# Refitting a Small Helical Binder to a Flavin Reductase Family Protein

The target is a flavin reductase family protein from Pseudonocardiaceae, possibly one domain of it. The binder is a 66-residue minibinder. Every structure and every effect described here was computed, by comparing modelled interfaces, and none was measured.

Target sequence: MDADTFRHAMAQLAAPLTVLTCYGPSGEPIGLTVNAVCSVSASPPLVAVCLNRSNYSHDMVVAARRVCLHVLEPGQEGLAFHFAKPIDRFAGVSVLHGDAPELGDVRLRILCTPDGVRDGGDHTILLGRVVSVVSPEEGDGGGLVWHRRGPVDARRSA
Starting design: GIYDFPGSTEESRAELKAALKRAPRLKKAYLAFLKKNPDPTREDVNAFLSEYVEKNPAEMIIGSQD

A model of the two together, with the target as the first chain:
């Protein structure tokens, strides 16, 4: 199967649109937009994140003590695009500094401890053991998703 | 080099270099931008990259299958 056929087929899979944050080895904030995120296990609580091995931040994310995943909500497309840019990722962004850089009002924050890696070909599969989650008390039931090669509003109920 | 501009740092040059190496279409667009803007500021580069990401989100977002 050639790569274009694969990419076209995978564009049909909806995925959460997230921003991953952590601290680098010098304490510098690291952030990047990721859509290859899924739940893995409830016991223990695990998520998986697929990280492109060629990404500048790859080694720093894999080695971080804590990683925070921020599930974005509709209207935050600009934040997703901001963290996809390879320069000035934290410029103009409000950050609360804790175990990982925390972004402001998002649909869901998931704080993880890296708990192993697996070979994913051109990606590393990073397992994250979930330490805590924070979400608004009320929301409209949707998040910002990645579908058909772009962000879409997932507020439509089934 | 093409990664140098006022306000660039060792880190910003390395990250940009890695991004352009991974994304040939971005690299082509960046070179064209430099031809039109031969002495870009950091703000000029940031504006170019922001516009490129907005127009090409699939190319720029990690984990997309582009």
């Amino acid at each position: 199967m050639d790569a274009d056929t694969f990419r076209h087929a995978m564009a049909q899979l909806a995925a959460p649109l997230t921003v991953l944050t952590c601290y680098g080895p010098s304490g510098e904030p690291i952030g990047l937009t990721v859509n290859a995120v899924c739940s893995v296990s409830a016991s223990p609580p695990l998520v998986a994140v697929c990280l492109n091995r060629s990404n500048y931040s790859h080694d720093m994310v894999v080695a971080a003590r804590r990683v925070c995943l921020h599930v974005l909500e509709p209207g935050q497309e600009g934040l997703a695009f901001h963290f996809a840019k390879p320069i000035d990722r934290f410029a103009g962004v409000s950050v609360l500094h804790g175990d990982a850089p925390e972004l402001g009002d998002v649909r869901l924050r998931i704080l993880c401890t890296p708990d192993g890696v697996r070979d994913g070909g051109d990606h590393t599969i990073l397992l994250g053991r979930v330490v805590s989650v924070v979400s608004p008390e009320e929301g409209d039931g949707g998040g910002l998703v990645w579908h058909r090669r772009g962000p879409v509003d997932a507020r439509r109920s089934a | 080099g093409i990664y140098d501009f006022p306000g660039s740092t060792e880190e910003s040059r390395a990250e940009l270099k890695a991004a352009l190496k991974r994304a040939p279409r971005l690299k082509k667009a960046y070179l064209a931008f430099l031809k039109k803007n031969p002495d870009p500021t950091r703000e000029d580069v940031n504006a170019f990259l922001s516009e490129y990401v907005e127009k090409n989100p699939a190319e720029m977002i990690i984990g997309s299958q582009d």

In the starting model, two binder helices and a tail loop made most of the contact. On helix 1, A14 and A18 lay against target Y56, while E15 touched Y56 and P86 and formed a salt bridge with target R89. On helix 3, R42 paired with target D88, N46 and S50 hydrogen-bonded to target K85, L49 covered K85, P86 and I87, and V53 sat against F81, A84 and K85. The tail loop ran past target W146: I61 and I62 nestled among L17, L32, T33 and V34, Q65 met F6, R7 and M10, and D66 formed a salt bridge with R149.

Each mutant below was compared with the working design, the best version so far.

## 1. M60F + S64F

This mutant carried two substitutions in the tail loop. Its predicted affinity class was compromised, so the working design stayed as it was. Residue 60 grazed target A84 and P86 both before and after. S64 had made a backbone hydrogen bond to N35 and rested against W146; F64 only brushed N52 and H123. Nearby, Q65 lost F6 and D66 lost its packing against R149. Phenylalanine was probably too bulky for serine's place, though the pair was never separated.

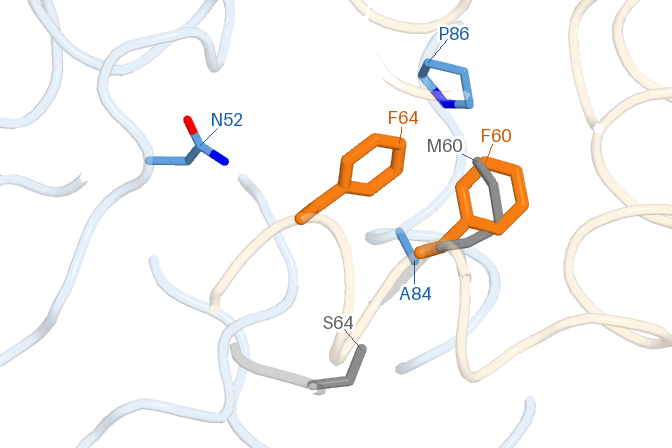
Close-up of S64F and M60F near target N52, A84 and P86, with old side chains gray, new ones orange, target residues blue, and the old binder laid onto the new pose. These views use one predicted model apiece and draw its polar contacts as dashes; the text counts only contacts that most of the models share.

## 2. D66E

This mutant changed the last residue of the tail. Introducing D66E into the binder was predicted to keep its affinity about the same, and the working design stood. D66 had formed a salt bridge with target R149; E66 leaned on R7 instead. I62 gained W146 but lost L32 and N55, and A58 lost R149. The negative charge still had an arginine beside it, which may be why little changed.

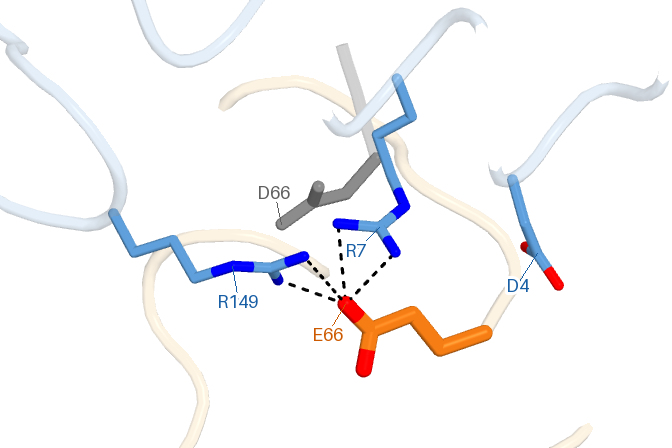
Close-up of D66E with target D4, R7 and R149, the old binder laid onto the new pose.

## 3. I62D + Q65L

This mutant carried two tail substitutions. Target engagement was predicted to improve relative to the working design, and both changes were carried forward. I62 had packed against L32, V34 and N55, with backbone hydrogen bonds to T33 and N35; D62 only skimmed T33, N35, N52 and N55. Q65 had covered F6, R7 and M10 and made a backbone hydrogen bond to R7; L65 lightly touched R7, A11 and R149. A58 also lost W146. The contacts thinned, so they do not explain the gain, nor can it be assigned to either substitution.

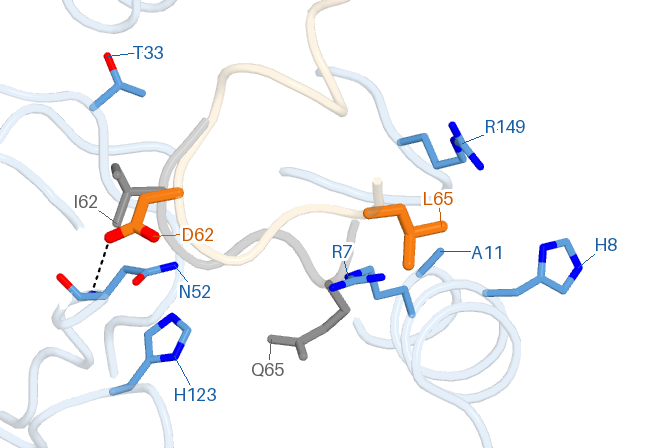
Close-up of I62D and Q65L with target R7, H8, A11, T33, N52, H123 and R149.

## 4. F5I + D66Y

This mutant altered both ends of the binder. As a result of F5I + D66Y, predicted affinity held roughly level, and neither change was kept. F5 had just reached target I87, and I5 settled against it more firmly. D66 gave up its salt bridge with R149, and Y66 lay on R7. D62 gained packing and a hydrogen bond with W146, G63 gained a backbone hydrogen bond to N52, and V53 lost A84. The new contacts may simply have offset the lost charge pair.

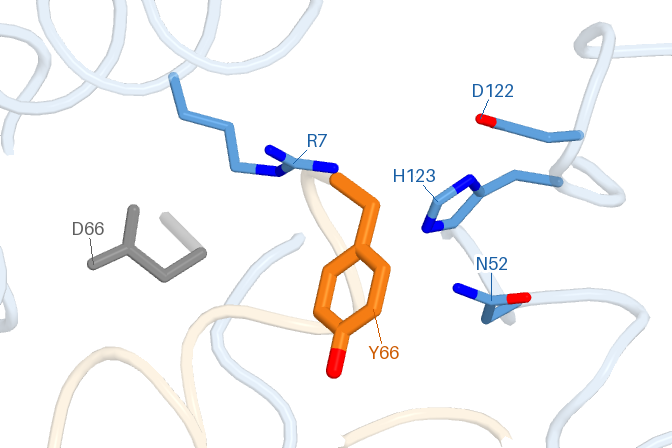
Close-up of D66Y with target R7, N52, D122 and H123, the old binder laid onto the new pose.

## 5. M60L + L65Q

This mutant changed two tail positions, returning 65 to its starting residue. The M60L + L65Q mutation was predicted to spare affinity, with little difference either way, and the working design was retained. L60 grazed A84 and P86 just as M60 had. Q65 packed against R7 and M10, where L65 had made only light contact with R7, A11 and R149. R42 gained I87, A58 gained W146, and D62 gained a backbone hydrogen bond with N35, while V53 lost A84. Leucine at 65 therefore seems dispensable, unless M60L masked a cost.

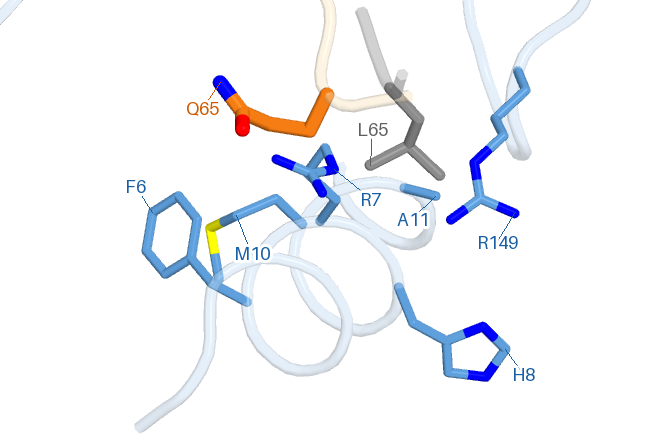
Close-up of L65Q with target F6, R7, H8, M10, A11 and R149.

## 6. L65Y

This mutant made one substitution in the tail. The predicted affinity class was essentially unaltered, and L65 remained. In place of leucine's light touches on R7, A11 and R149, Y65 packed against F6, R7, M10 and A11 and made a backbone hydrogen bond to W146. D62 gained N52 and a backbone hydrogen bond with N35; A58 exchanged R149 for W146. Why this larger contact set brought no predicted gain is not clear from the model.

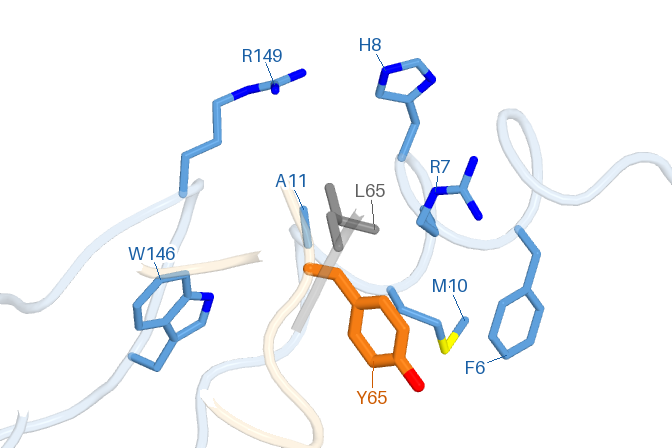
Close-up of L65Y with target F6, R7, H8, M10, A11, W146 and R149.

## 7. A14V

This mutant made one substitution on helix 1. Introducing A14V into the binder was predicted to keep its affinity about where it was, and A14 stayed. Both alanine and valine rested against target Y56. Elsewhere N46 gained packing on K85, and A18 lost Y56. Valine is only slightly larger and equally nonpolar, so it probably did the same job.

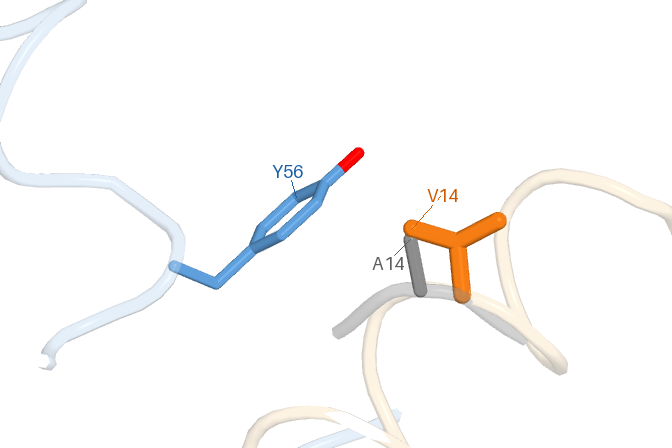
Close-up of A14V with target Y56.

## 8. S12N

This mutant made one substitution near the start of helix 1. Target engagement was predicted to improve relative to the working design, and N12 was carried forward. S12 had no lasting contact with the target. N12 packed against I87 and hydrogen-bonded to D88. A58 regained W146 and M60 gained P86, while S50 lost its hydrogen bond to K85. Asparagine is longer than serine and still polar, which probably let it reach the acidic D88.

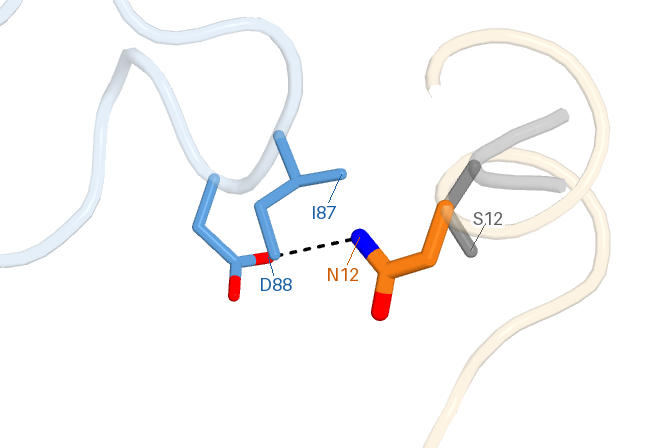
Close-up of S12N with target I87 and D88.

## 9. I61R

This mutant made one substitution in the tail loop. As a result of I61R, predicted affinity decreased, and I61 was kept. Isoleucine had sat among T33, N35, A84 and W146. The arginine side chain hydrogen-bonded to the backbone of M10 and L13 and lay against A11 and W146, and the whole pose shifted. M60 gained F81 and A84, but V53 lost K85, P57 lost F81 and A58 lost W146. A long, charged side chain was probably a poor substitute for a compact nonpolar one here.

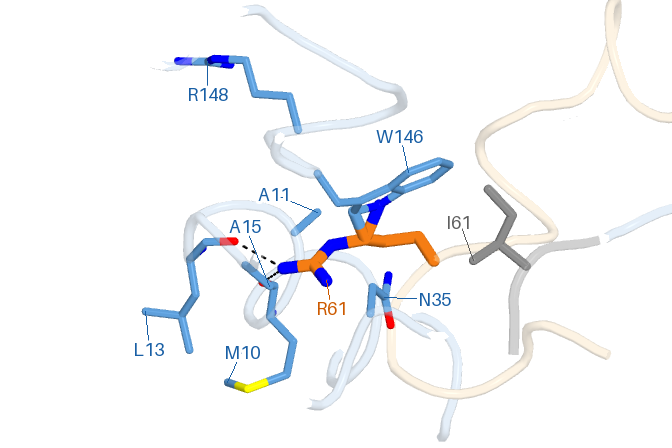
Close-up of I61R with target M10, A11, L13, A15, N35, W146 and R148, the old binder laid onto the new pose.

## 10. E15L + D66K

This mutant paired a helix 1 substitution with one at the tail's end. The E15L + D66K mutation was predicted to spare affinity, leaving it much the same, and neither change was adopted. E15 had touched Y56 and P86 and formed a salt bridge with R89; L15 packed against all three. K66 leaned on R7, which D66 had only grazed. F5 gained I87, the N12 side chain bonded to the backbone of D88, and L16 gained a backbone hydrogen bond with P86. E11 lost Y56, and N46 lost I87 and its bond to D88. Leucine's nonpolar packing may have made up for the missing charge pair.

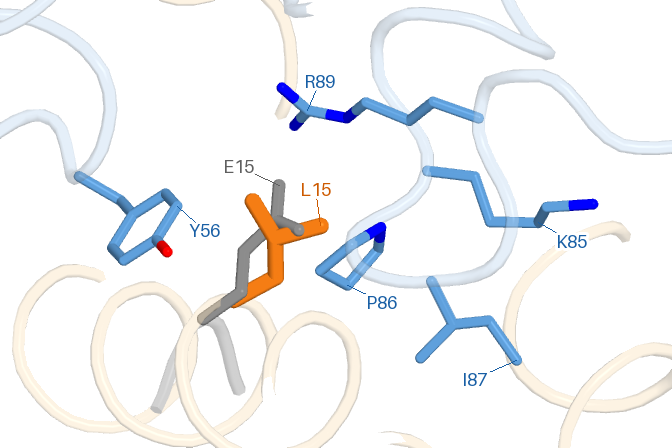
Close-up of E15L with target Y56, K85, P86, I87 and R89.

## 11. E15L + E54W

This mutant combined the same helix 1 substitution with one on helix 3. The predicted affinity class was again roughly unaltered, and the working design stood. L15 once more exchanged the R89 salt bridge for packing against Y56, P86 and R89, with the same changes around F5, E11, N12, L16 and N46. Residue 54 lay against F81 as glutamate and as tryptophan. The aromatic ring apparently added little that glutamate lacked.

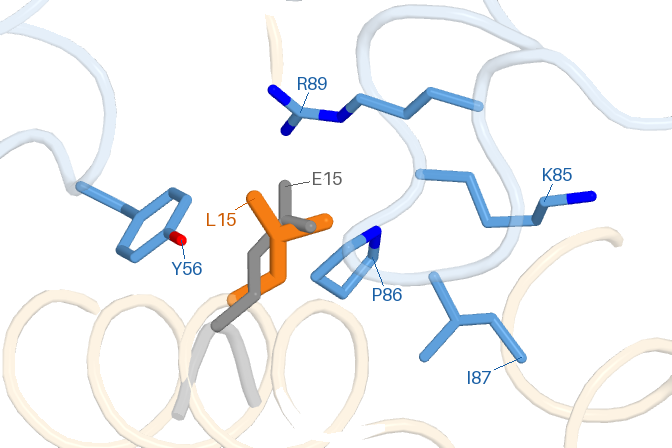
Close-up of E15L, from the mutant that also carried E54W, with target Y56, K85, P86, I87 and R89.

## 12. E54R + D66K

This mutant reversed the charge at two positions. Introducing E54R + D66K into the binder was predicted to keep its affinity nearly constant, and both acids stayed. R54 packed against F81, as E54 had. D66 had brushed R7; K66 lightly touched R7, M10, A11 and R149. D62 gained N55. F81 is uncharged, which may be why the sign of the charge at 54 mattered little.

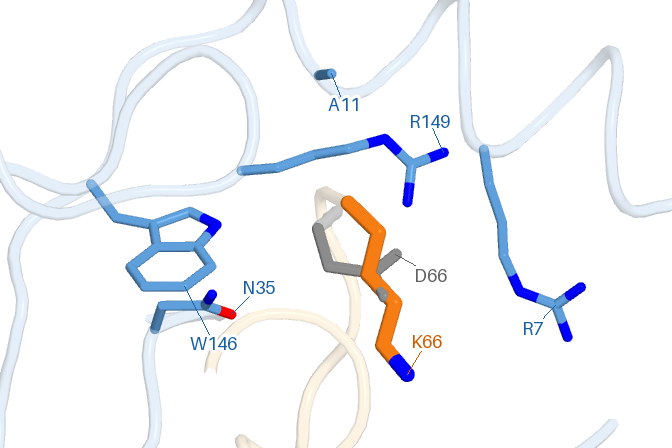
Close-up of D66K with target R7, A11, N35, W146 and R149.

## 13. N12S + D62V

This mutant restored serine at 12 and placed a nonpolar residue at 62. Target engagement was predicted to fall sharply relative to the working design, which was left unchanged. S12 lost both I87 and the hydrogen bond to D88. D62 had grazed N35 and H123; V62 packed against L32 and V34 and gained a backbone hydrogen bond with T33. S50 regained K85, I61 gained V34, S64 gained a backbone hydrogen bond to N35, and E11 lost Y56. The lost bond to D88 probably contributed, but the contacts give no reason for valine to hurt, and the two shares remain unknown.

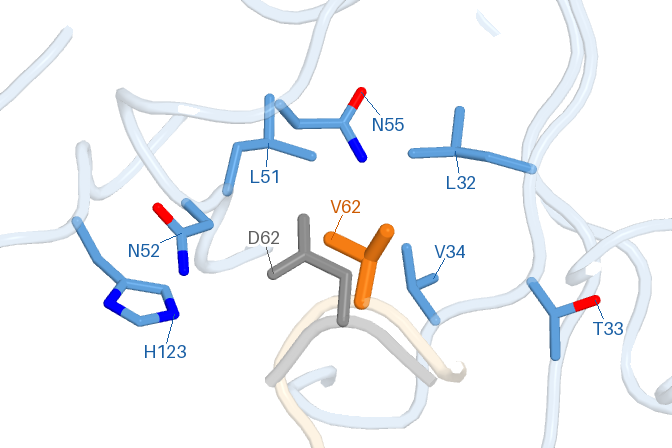
Close-up of D62V with target L32, T33, V34, L51, N52, N55 and H123.

## 14. R22T + E54K

This mutant changed the far end of helix 1 and the end of helix 3. As a result of R22T + E54K, predicted affinity held approximately steady, and neither was taken up. R22 had packed against S54, which T22 only skimmed. E54 had rested on F81, and K54 just reached it. Both contacts weakened without a predicted penalty, so they were probably peripheral.

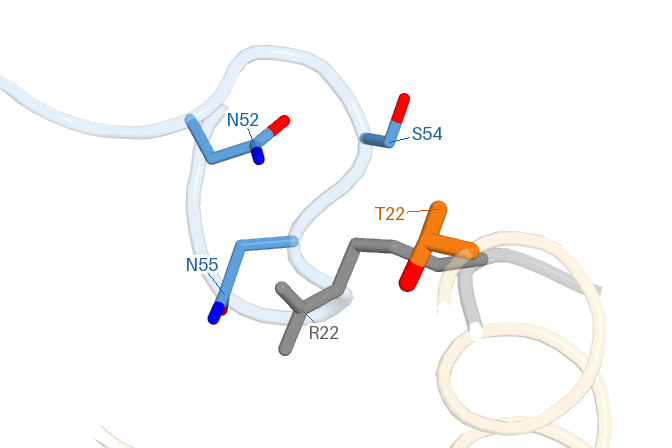
Close-up of R22T with target N52, S54 and N55.

## 15. N46D + M60I

This mutant changed helix 3 and the tail loop. The N46D + M60I mutation was predicted to spare affinity, to within a small margin, and N46 and M60 remained. N46 had hydrogen-bonded to K85 and D88 and packed against I87 and D88. D46 formed a salt bridge with K85 but put like charge close to D88. M60 had touched P86; I60 touched A84. D62 gained L32, N55 and a backbone hydrogen bond with T33, while V53 lost K85. Attraction to K85 and repulsion from D88 may have roughly cancelled.

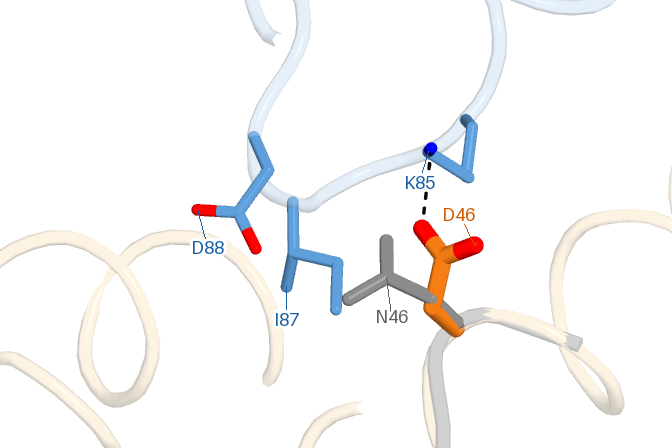
Close-up of N46D with target K85, I87 and D88.

## 16. E15R + V53Q

This mutant changed one contact residue on each of helices 1 and 3. The predicted affinity class was severely compromised, and both original residues stayed. E15's salt bridge with R89 gave way to R15, which still packed against Y56, P86 and R89 and hydrogen-bonded to S57, but set two positive charges close together. V53 had covered F81, A84 and K85; Q53 kept only F81, with its side chain bonded to the F81 backbone. N12, S50 and M60 gained contacts, but E54 lost F81, and P57 and A58 lost W146. Repulsion at R89 is a likely contributor, though V53Q may share the blame.

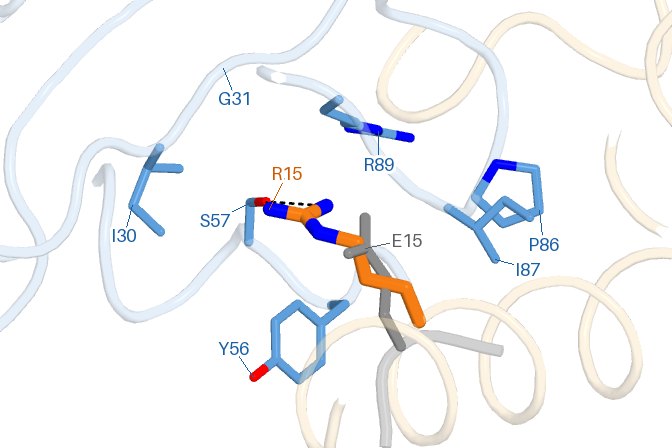
Close-up of E15R with target I30, G31, Y56, S57, P86, I87 and R89.

## 17. N12S + N46D

This mutant changed two polar residues, one on each contacting helix. Introducing N12S + N46D into the binder was predicted to lower its affinity, and the working design was kept. S12 again lost I87 and D88. D46 held a salt bridge with K85 while crowding D88 with like charge, and M60 lost P86. N46D had come through roughly level alongside M60I, so the loss of N12 is the likelier cause, though not an isolated one.

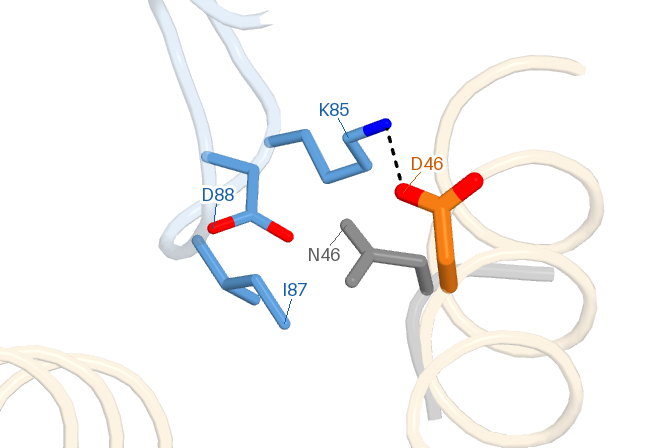
Close-up of N46D, from the mutant that also carried N12S, with target K85, I87 and D88.

## The final design

The overall best was the working design after S12N, which differed from the start by S12N, I62D and Q65L. It was predicted to bind far better than the starting design, and its interface was modelled with confidence. Whether it binds in reality is unknown.

Final design: GIYDFPGSTEENRAELKAALKRAPRLKKAYLAFLKKNPDPTREDVNAFLSEYVEKNPAEMIDGSLD

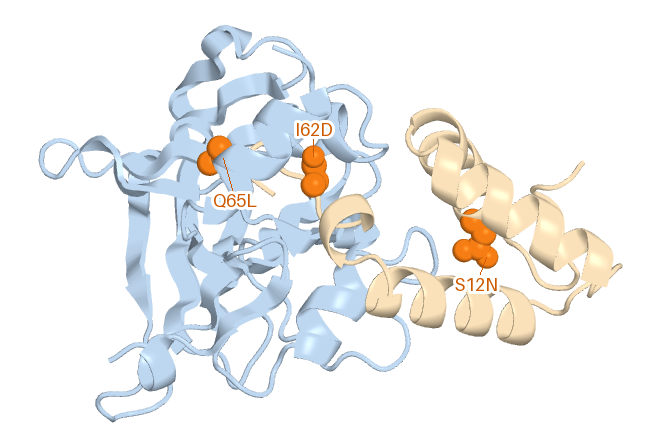
The whole final complex, with the target in pale blue, the binder in pale orange, and the side chains that differ from the start as orange spheres.

## What this target wants from a binder

The predictions favor two helices gripping the target's stretch from F81 to R89, with a tail loop beside W146.

At position 12, they favor asparagine, which reaches I87 and D88. The gain appeared with S12N alone, and both mutants that restored serine fared worse, although each carried a second change.

At 15, glutamate suits R89, and leucine was tolerated in two pairs. A positive charge there is best avoided, with the caution that arginine was tested only beside V53Q. That same pair makes nonpolar valine the safer choice at 53, against F81 and A84.

At 46, asparagine serves both K85 and D88; aspartate showed no predicted advantage. At 61, the predictions favor a nonpolar side chain such as isoleucine over arginine, a result from a single substitution.

At 62, aspartate looks better than isoleucine or valine, but both comparisons involved paired changes and the contacts do not explain them. At 64, small serine looks safer than phenylalanine, again from a pair.

Other positions appear forgiving. Alanine or valine served at 14, and glutamine, leucine or tyrosine at 65. Varied residues at 54 and 66 left predicted affinity about level, so these edges seem poor places to look for large gains.